# Fitting a nanobody to a winged helix regulator

How does a binder grip a surface where oily side chains sit among charged ones and backbone groups lie open for hydrogen bonding? That is the problem posed by this site on a winged helix family transcriptional regulator from Lysobacter. Covering a leucine can pay off, while stripping water from the aspartate beside it can be costly.

The target, possibly one domain of the protein: MGDLTLRTMTCPDPPLLVFDDIAIDLNGRRLLRAGEEQPLDPRAFAVLCLLARSPGQVFSPEEILDEVWGHRRVPPGAVGQIVGVLRAALGDDVHQPRYLHAVRGYGYRFDRPDG

The starting nanobody: QVQLVESGGGLVQAGGSLRLSCAASGSTYRLLGMGWYRQAPGKQRELVAAIYIMGIINYADSVKGRFTISRGNAKNTVYLQMNSLSVEDTAVYYCAAVDGGKGYYIINSGSFDYWGQGTQVTVSS

Folding the sequences together gives this model.
Amino acid sequence: MGDLTLRTMTCPDPPLLVFDDIAIDLNGRRLLRAGEEQPLDPRAFAVLCLLARSPGQVFSPEEILDEVWGHRRVPPGAVGQIVGVLRAALGDDVHQPRYLHAVRGYGYRFDRPDG
Amino acid sequence: QVQLVESGGGLVQAGGSLRLSCAASGSTYRLLGMGWYRQAPGKQRELVAAIYIMGIINYADSVKGRFTISRGNAKNTVYLQMNSLSVEDTAVYYCAAVDGGKGYYIINSGSFDYWGQGTQVTVSS
């Protein structure tokens, strides 16, 4: 009969990720920059959440597909395309990234901006 | 240090309304969020509503559509407008706040650093 009452304790205030002028509202499934919602389709938002919840961890494109799509039957470059969308939504610069880093030969990493 | 003072609690008939206020004083410029928790006798303390930076607002499912959290003009005050009250809303209501000075990246229920003394809300049938 385990501790079912504690297991029904779904967190009523799910995590909110906050840095700089960015808020990632995990419960509301939205990204805000400077208080303005940035439109993201569900897959782009899921990729953002995967990366931002594990700052510093490098995810290969295959790992991202496995975690977010659950399969690998996607057009070539689909993950890179989504990373580009996320950079625009975050106000990130691919040439001088603050948040989303491409790690050549390995994949993508989200860095915590205050360090 | 931040101090939180609640007001506006009391006795109300079922179906009625109350408005709670929480005033924050001290080093409030870094607060990332303020909100309301409640605890009924014999029950665990639960989130009711919170308002964070950038206008992000969360409500417990049990109060959605009935309760509204808002900030005052001075931004150091939050209000909880409670409409359509029922006996199940009877509890001590606590104001709570998140201190941004700790460099939070993730904000959740464990991130609330400051707590008021609580104000009793009693809904009679």
């Amino acid at each position: 009969m385990g501790d079912l009452t504690l297991r029904t304790m779904t967190c009523p205030d799910p995590p909110l990720l906050v840095f700089d002028d960015i808020a990632i509202d995990l419960n509301g499934r939205r990204l805000l920059r400077a208080g303005e919602e940035q439109p993201l389709d569900p897959r782009a938002f899921a990729v953002l959440c995967l990366l931002a919840r594990s700052p510093g961890q490098v995810f290969s494109p295959e790992e991202i597909l496995d975690e977010v799509w659950g399969h690998r039957r996607v057009p070539p470059g689909a993950v890179g395309q989504i990373v580009g969308v996320l950079r625009a939504a975050l106000g990130d610069d691919v040439h001088q990234p603050r948040y989303l880093h491409a790690v050549r030969g390995y994949g993508y990493r989200f860095d915590r901006p205050d360090g | 240090q931040v101090q939180l003072v609640e007001s506006g609690g009391g006795l109300v008939q079922a179906g009625g309304s109350l408005r709670l206020s929480c005033a924050a004083s001290g080093s409030t410029y870094r607060l990332l969020g303020m909100g309301w928790y409640r605890q009924a006798p014999g029950k665990q303390r639960e989130l009711v509503a919170a308002i964070y930076i950038m206008g992000i607002i969360n409500y417990a499912d049990s109060v959605k559509g009935r309760f509204t959290i808002s900030r005052g003009n001075a931004k150091n005050t939050v209000y909880l407008q409670m409409n359509s009250l029922s006996v199940e809303d009877t509890a001590v209501y606590y104001c709570a706040a998140v201190d941004g000075g700790k460099g939070y990246y993730i904000i959740n229920s464990g991130s609330f650093d400051y707590w008021g003394q609580g104000t009793q809300v009693t809904v009679s049938s």

Every structure and binding outcome here is computed rather than measured. Residues are numbered sequentially along each chain, without an antibody numbering scheme.

At the start, the binder's CDR2 loop lays Tyr52, Met54 and Ile56 against the target's strands. In CDR3, Tyr105 and Ile107 form backbone hydrogen bonds with target Val18 and Leu16. Each trial makes one substitution in the running best and is compared with it, and only improvements carry forward.

## Trial 1: G110N

Q: Does G110N weaken the interaction between binder and target?

A: No, the predicted interaction tightens, and G110N is kept. Neither glycine nor asparagine at this CDR3 position holds a lasting target contact, though binder Met54 now also reaches target Leu32. Asparagine may help indirectly by making the loop less flexible.

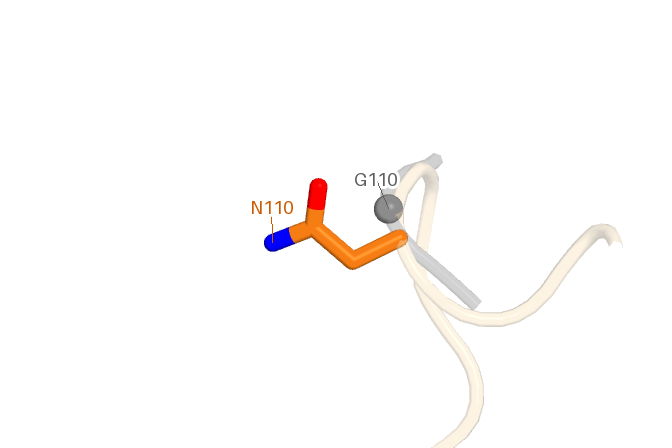
G110N, with the old residue gray and the new one orange; target residues, blue in other close-ups, are too distant to draw. Throughout, dashed lines are the polar contacts of just the one model drawn; the discussion ignores those that don't recur across predictions.

## Trial 2: N108Y

Q: What is your best estimate: does N108Y strengthen, weaken or preserve binding?

A: It weakens binding greatly, by this estimate. In CDR3, Asn108 only grazes target Asp13, whereas tyrosine leans on Pro14. The pose shifts, and binder Tyr104 takes over from Tyr105 at target Phe19, Ala52 and Pro55. The larger ring seems hard to accommodate in this version of the binder.

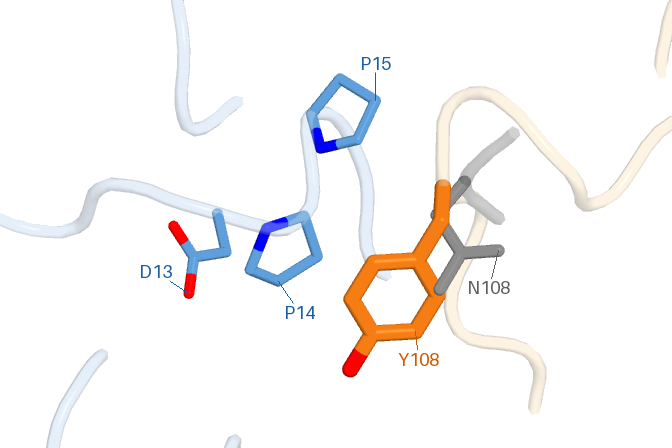
N108Y beside target Asp13, Pro14 and Pro15.

## Trial 3: Y105V

Q: If Y105V were made, would binding suffer?

A: Yes, predicted binding would suffer badly. Tyr105 in CDR3 nestles among target Phe19, Ala52, Pro55, Phe110 and Arg112, and hydrogen-bonds to the backbones of Val18 and Ala52. With valine, the binder cannot be placed reliably. A short, branched side chain probably cannot span the patch that the ring covers.

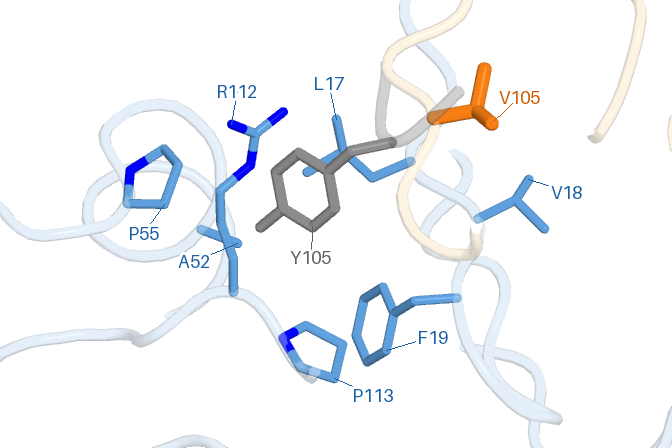
Y105V with target residues including Val18, Phe19, Ala52 and Pro55.

## Trial 4: Y52R

Q: Should I expect Y52R to boost binding?

A: No, expect a steep decline. The binder's Tyr52, in CDR2, rests against target Leu16, and the arginine variant has no convincing docked arrangement. A flexible, charged side chain is presumably a poor replacement for a ring against leucine.

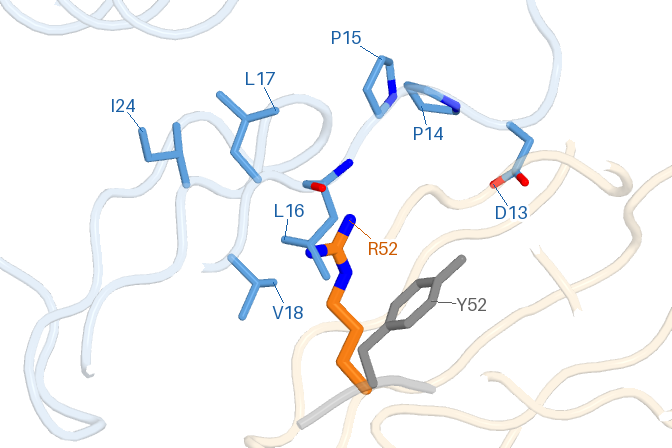
Y52R overlaid on the earlier pose, near target Pro15, Leu16 and Val18.

## Trial 5: Y104F

Q: Does Y104F weaken the interaction?

A: Yes, it weakens the modelled interaction. Tyr104 in CDR3 just brushes target Val18, while phenylalanine, in a shifted pose, meets Phe19, Phe110, Arg112 and Pro113. Meanwhile, binder Ser109 loses its backbone hydrogen bond to target Asp13. The new packing apparently fails to repay the cost of rearranging.

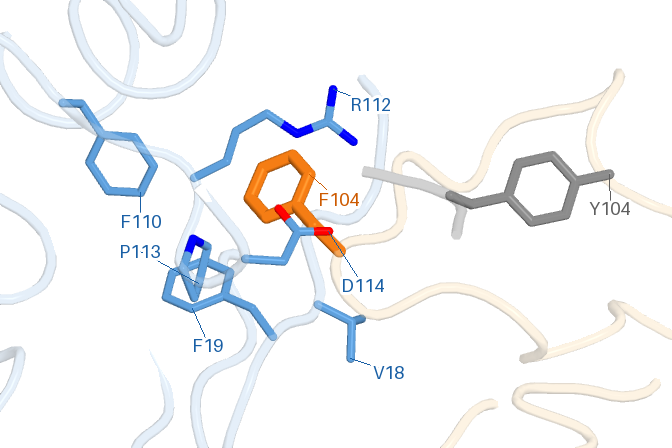
Y104F near target Phe19, Phe110, Arg112 and Pro113, with the old binder overlaid on the new pose.

## Trial 6: I107W

Q: By your best estimate, does I107W strengthen, weaken or preserve binding?

A: It weakens binding sharply, by this estimate. Ile107 in CDR3 pairs its backbone with target Leu16 and lies against Leu16 and Val18. Tryptophan leaves no dependable pose, perhaps because its bulk keeps the backbones from approaching closely enough to bond.

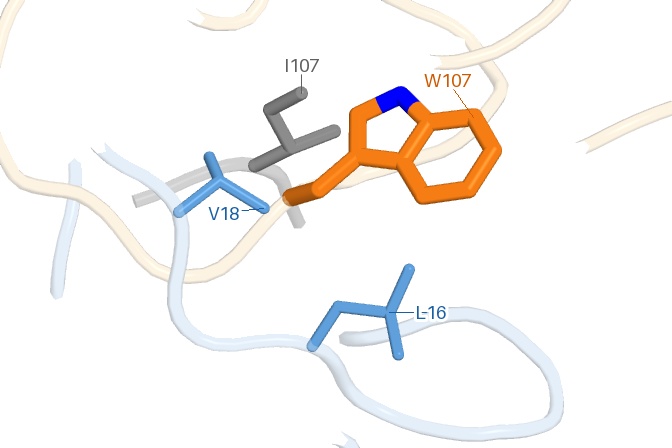
I107W beside target Leu16 and Val18.

## Trial 7: M54D

Q: If M54D were made, would binding suffer?

A: Yes, computed binding would suffer severely. Met54 in CDR2 stretches across target Asp21, Ile22, Ala23, Leu32 and Gly35. With aspartate, no trustworthy complex emerges. The likely trouble is a shorter side chain that brings negative charge to a largely nonpolar patch beside Asp21.

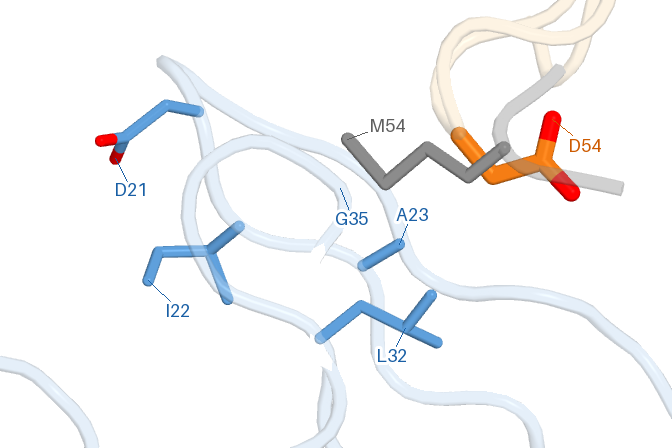
M54D among target Asp21, Ile22, Ala23, Leu32 and Gly35.

## Trial 8: I56R

Q: Should I expect I56R to boost binding?

A: No, expect a large drop. Ile56 in CDR2 sits against target Leu16, Asp25 and Leu32. Arginine could in principle pair with the aspartate, but the binder's placement becomes uncertain. Burying a charge between leucines probably costs more than that pairing could offer.

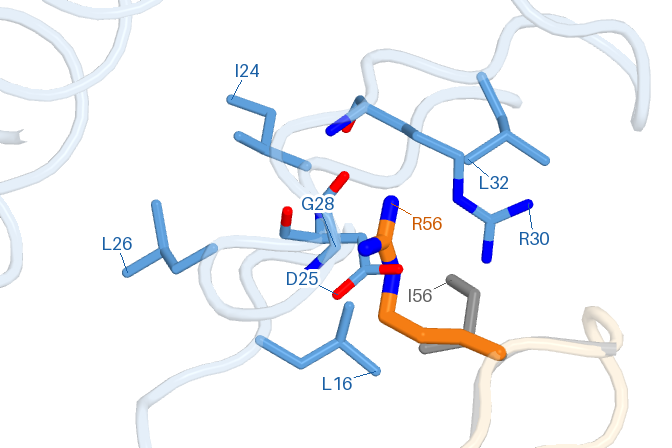
I56R overlaid on the earlier pose, near target Leu16, Asp25, Arg30 and Leu32.

## Trial 9: T28I

Q: Does T28I weaken the interaction?

A: No, the predicted interaction tightens, and T28I joins G110N in the running best. Neither residue at this CDR1 position touches the target steadily, yet the pose shifts. Binder Tyr104 replaces Tyr105 against target Phe19 and in the hydrogen bond to Ala52's backbone. Binder Arg30 gains a hydrogen bond to the backbone of target Asp20, while binder Asn58 loses one to target Asn27. The contacts do not reveal how isoleucine brings this about.

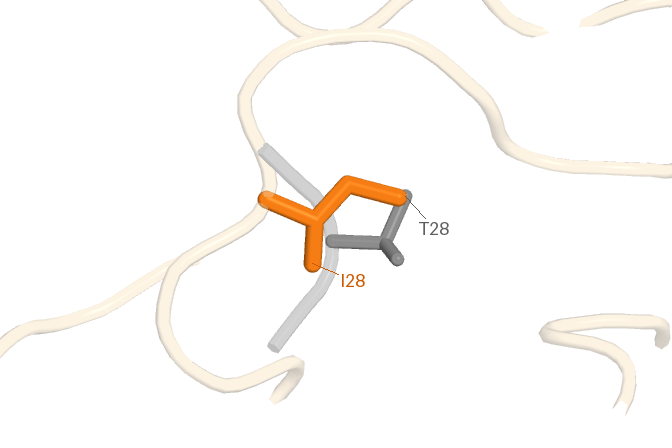
T28I, with the old binder overlaid on the new pose and no target residue near enough to draw.

## Trial 10: Y52L

Q: Would you estimate that Y52L strengthens, weakens or preserves binding?

A: It weakens binding, by this estimate. Leucine keeps tyrosine's contact with target Leu16. Binder Asn108 picks up target Pro15, but binder Ile107 slips off target Val18. Being hydrophobic is apparently not enough at this position.

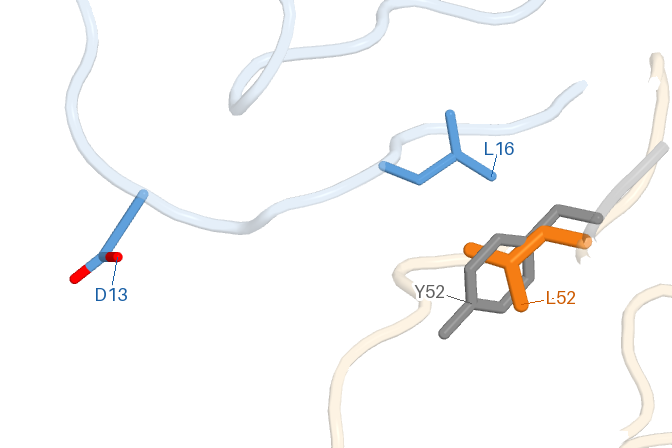
Y52L beside target Asp13 and Leu16.

## Trial 11: Y105W

Q: If Y105W were made, would binding suffer?

A: Yes, modelled binding would suffer greatly. In the running best, Tyr105 simply pairs its backbone with target Val18. Tryptophan moves into the patch around target Phe19, Pro55 and Phe110 and bonds to Ala52's backbone. The pose shifts, binder Tyr104 loses its hold there, and binder Arg30 lets go of target Asp20. The neighbouring rings seem to compete for one site.

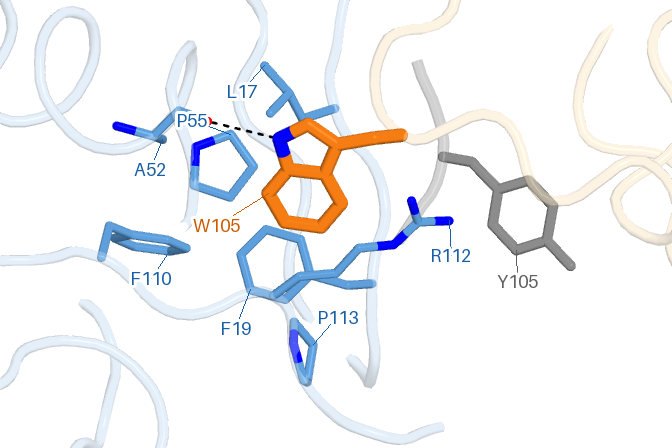
Y105W with target residues including Phe19, Ala52, Pro55 and Phe110.

## Trial 12: G103Y

Q: Should I expect G103Y to boost binding?

A: No, expect a sharp decline. Gly103 in CDR3 skims target Val18, Phe19 and Asp20. Tyrosine makes equally faint contact with Val18, Phe19 and Asp114, and binder Ile107 loses its packing against Val18. The loop may need glycine's small size or backbone freedom here.

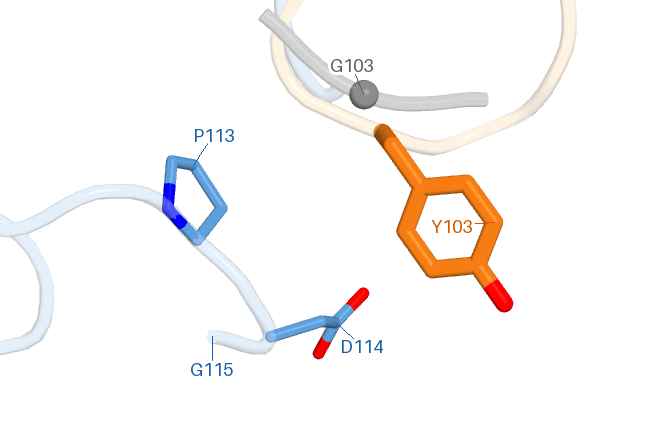
G103Y near target Pro113, Asp114 and Gly115.

## Trial 13: N108Y

Q: With T28I now in place, does N108Y weaken the interaction?

A: No, the predicted interaction tightens, and N108Y enters the running best. Where asparagine hardly reaches target Asp13, tyrosine settles against Asp13 and Pro15. Binder Asn58 regains its hydrogen bond to target Asn27, although binder Arg30 and Ile107 lose their contacts with target Asp20 and Val18, respectively.

Only T28I separates this variant from that of trial 2. The pose that comes with Ile28 plausibly gives the ring a better place to land.

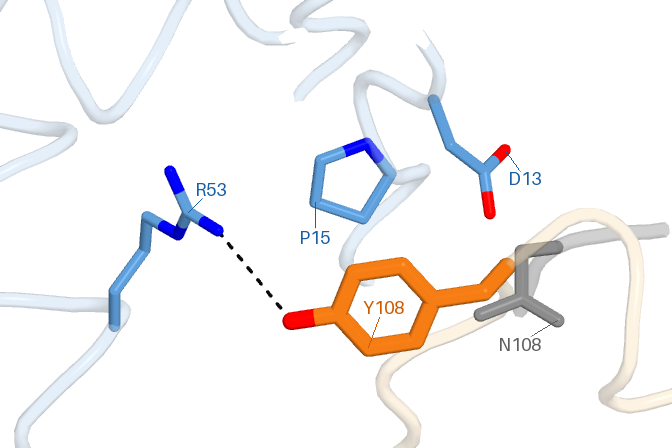
N108Y beside target Asp13, Pro15 and Arg53.

## Trial 14: Y52R

Q: On this running best, would you estimate that Y52R strengthens, weakens or preserves binding?

A: It weakens binding greatly, by this estimate. As in trial 4, replacing the ring that covers target Leu16 leaves no credible pose. Arginine's apparent mismatch persists despite the substitutions made since.

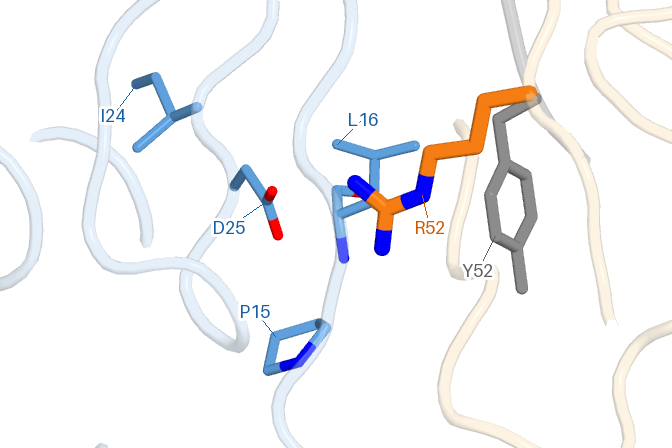
Y52R overlaid on the earlier pose, near target Pro15, Leu16, Ile24 and Asp25.

## Trial 15: Y52W

Q: If Y52W were made, would binding suffer?

A: Yes, predicted binding would suffer badly. Tryptophan still meets target Leu16. Binder Arg30 and Ile107 recover their contacts with target Asp20 and Val18, while binder Asn58 loses its bond to target Asn27. That exchange does not readily explain so large a decline.

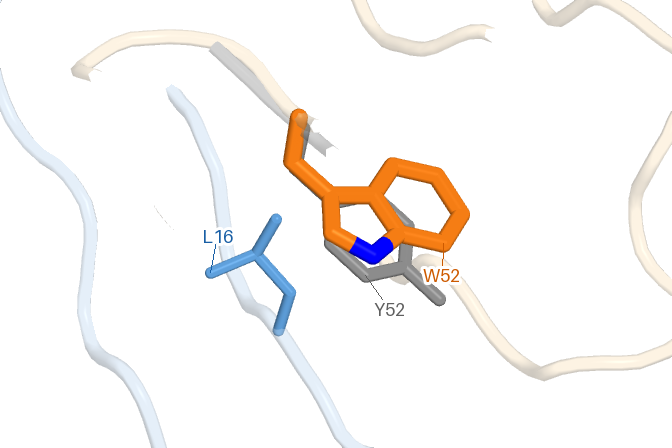
Y52W beside target Leu16.

## Trial 16: Y104R

Q: Should I expect Y104R to boost binding?

A: No, expect a heavy loss. Binder Tyr104 now lies among target Phe19, Phe110, Arg112 and Pro113 and bonds to Ala52's backbone. Arginine merely grazes Val18, perhaps put off by the nonpolar surface and Arg112's like charge. Binder Tyr105 partly fills the vacancy, but binder Asn58 and Tyr108 lose hold of target Asn27 and Asp13.

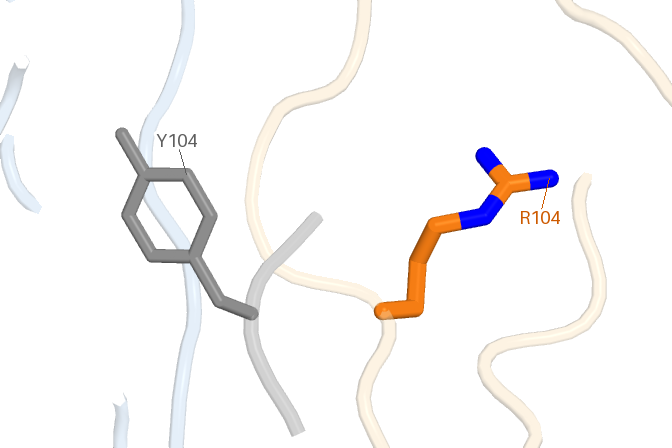
Y104R, with the old binder overlaid on the new pose and no target residue near enough to draw.

## Trial 17: Y108F

Q: Does Y108F weaken the interaction?

A: Yes, it weakens the computed interaction. Both rings lie against target Asp13 and Pro15, so the contacts leave the difference unexplained. Tyrosine's hydroxyl may suit this partly polar spot, though no specific hydrogen bond appears.

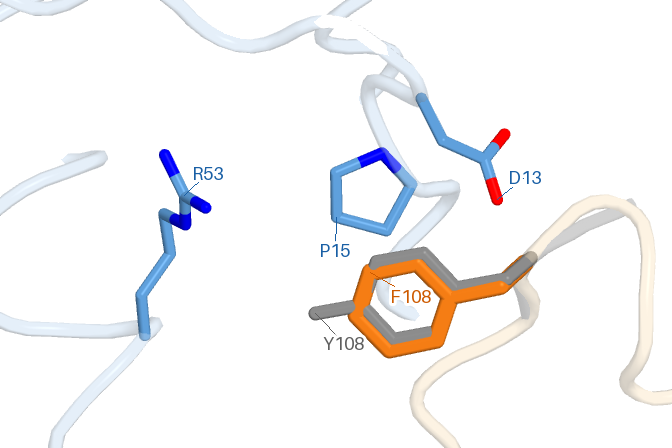
Y108F beside target Asp13, Pro15 and Arg53.

## Trial 18: S109L

Q: What is your best estimate: does S109L strengthen, weaken or preserve binding?

A: It weakens binding severely, by this estimate. Ser109 in CDR3 hydrogen-bonds to target Asp13 through both backbone and side chain, and the leucine variant cannot be docked with confidence. Leucine's side chain offers no hydrogen bond and probably crowds the charged aspartate.

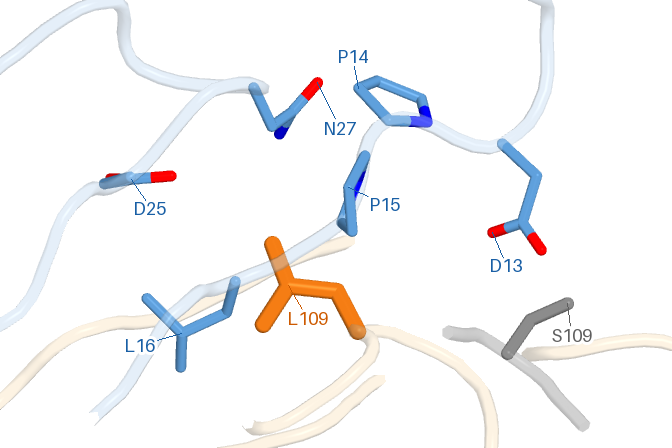
S109L overlaid on the earlier pose, near target Asp13, Pro14, Asp25 and Asn27.

## Trial 19: Y52F

Q: If Y52F were made, would binding suffer?

A: Yes, predicted binding would suffer greatly. Phenylalanine touches target Leu16 just as tyrosine does. The missing hydroxyl is the only chemical difference, which suggests that it matters, but the contacts show no target partner for it.

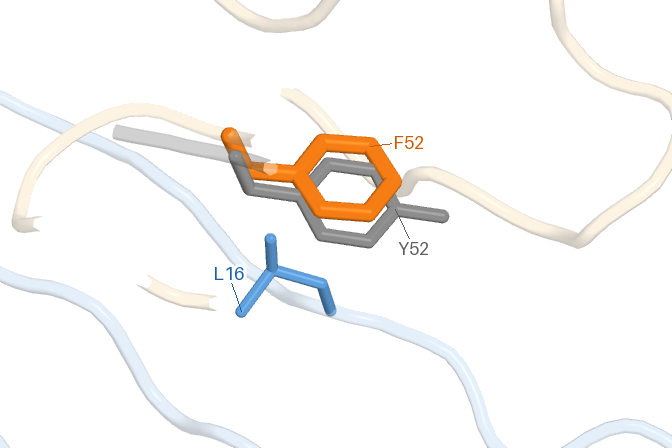
Y52F beside target Leu16.

## The overall best: T28I, N108Y and G110N

The variant from trial 13 ranks highest. Its predicted binding is far better than the starting design's, and its interface is modelled with moderate confidence.

Its sequence: QVQLVESGGGLVQAGGSLRLSCAASGSIYRLLGMGWYRQAPGKQRELVAAIYIMGIINYADSVKGRFTISRGNAKNTVYLQMNSLSVEDTAVYYCAAVDGGKGYYIIYSNSFDYWGQGTQVTVSS

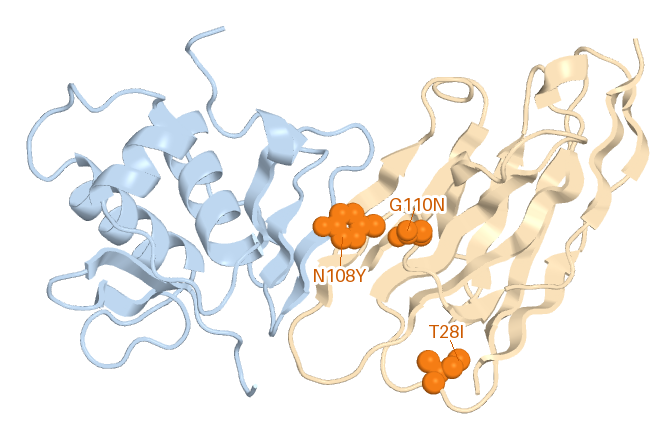
The whole final complex, with the target pale blue, the binder pale orange and the side chains of T28I, N108Y and G110N as orange spheres.

## What this target wants from a binder

The predictions favor nonpolar cover for the target's strands. In CDR2, Met54 and Ile56 cover the surface around target Leu32, and Tyr52 rests on Leu16, outranking arginine, leucine, tryptophan and phenylalanine. Binder Asn58 adds a hydrogen bond to target Asn27.

In CDR3, they favor backbone pairing from Tyr105 and Ile107 to target Val18 and Leu16, with a tyrosine, here Tyr104, in the patch around target Phe19. The target loop at Asp13 and Pro15 suits tyrosine at binder position 108 and a small, hydrogen-bonding serine at 109. The binder's Ile28 and Asn110 help without steady target contact, and Tyr108 helps only with Ile28 present.

The predictions argue against the charges tried at binder positions 52, 54, 56 and 104, and against added bulk at 103, 105, 107 and 109. They also discourage shrinking Tyr105 to valine or removing the hydroxyl from Tyr52, Tyr104 or Tyr108.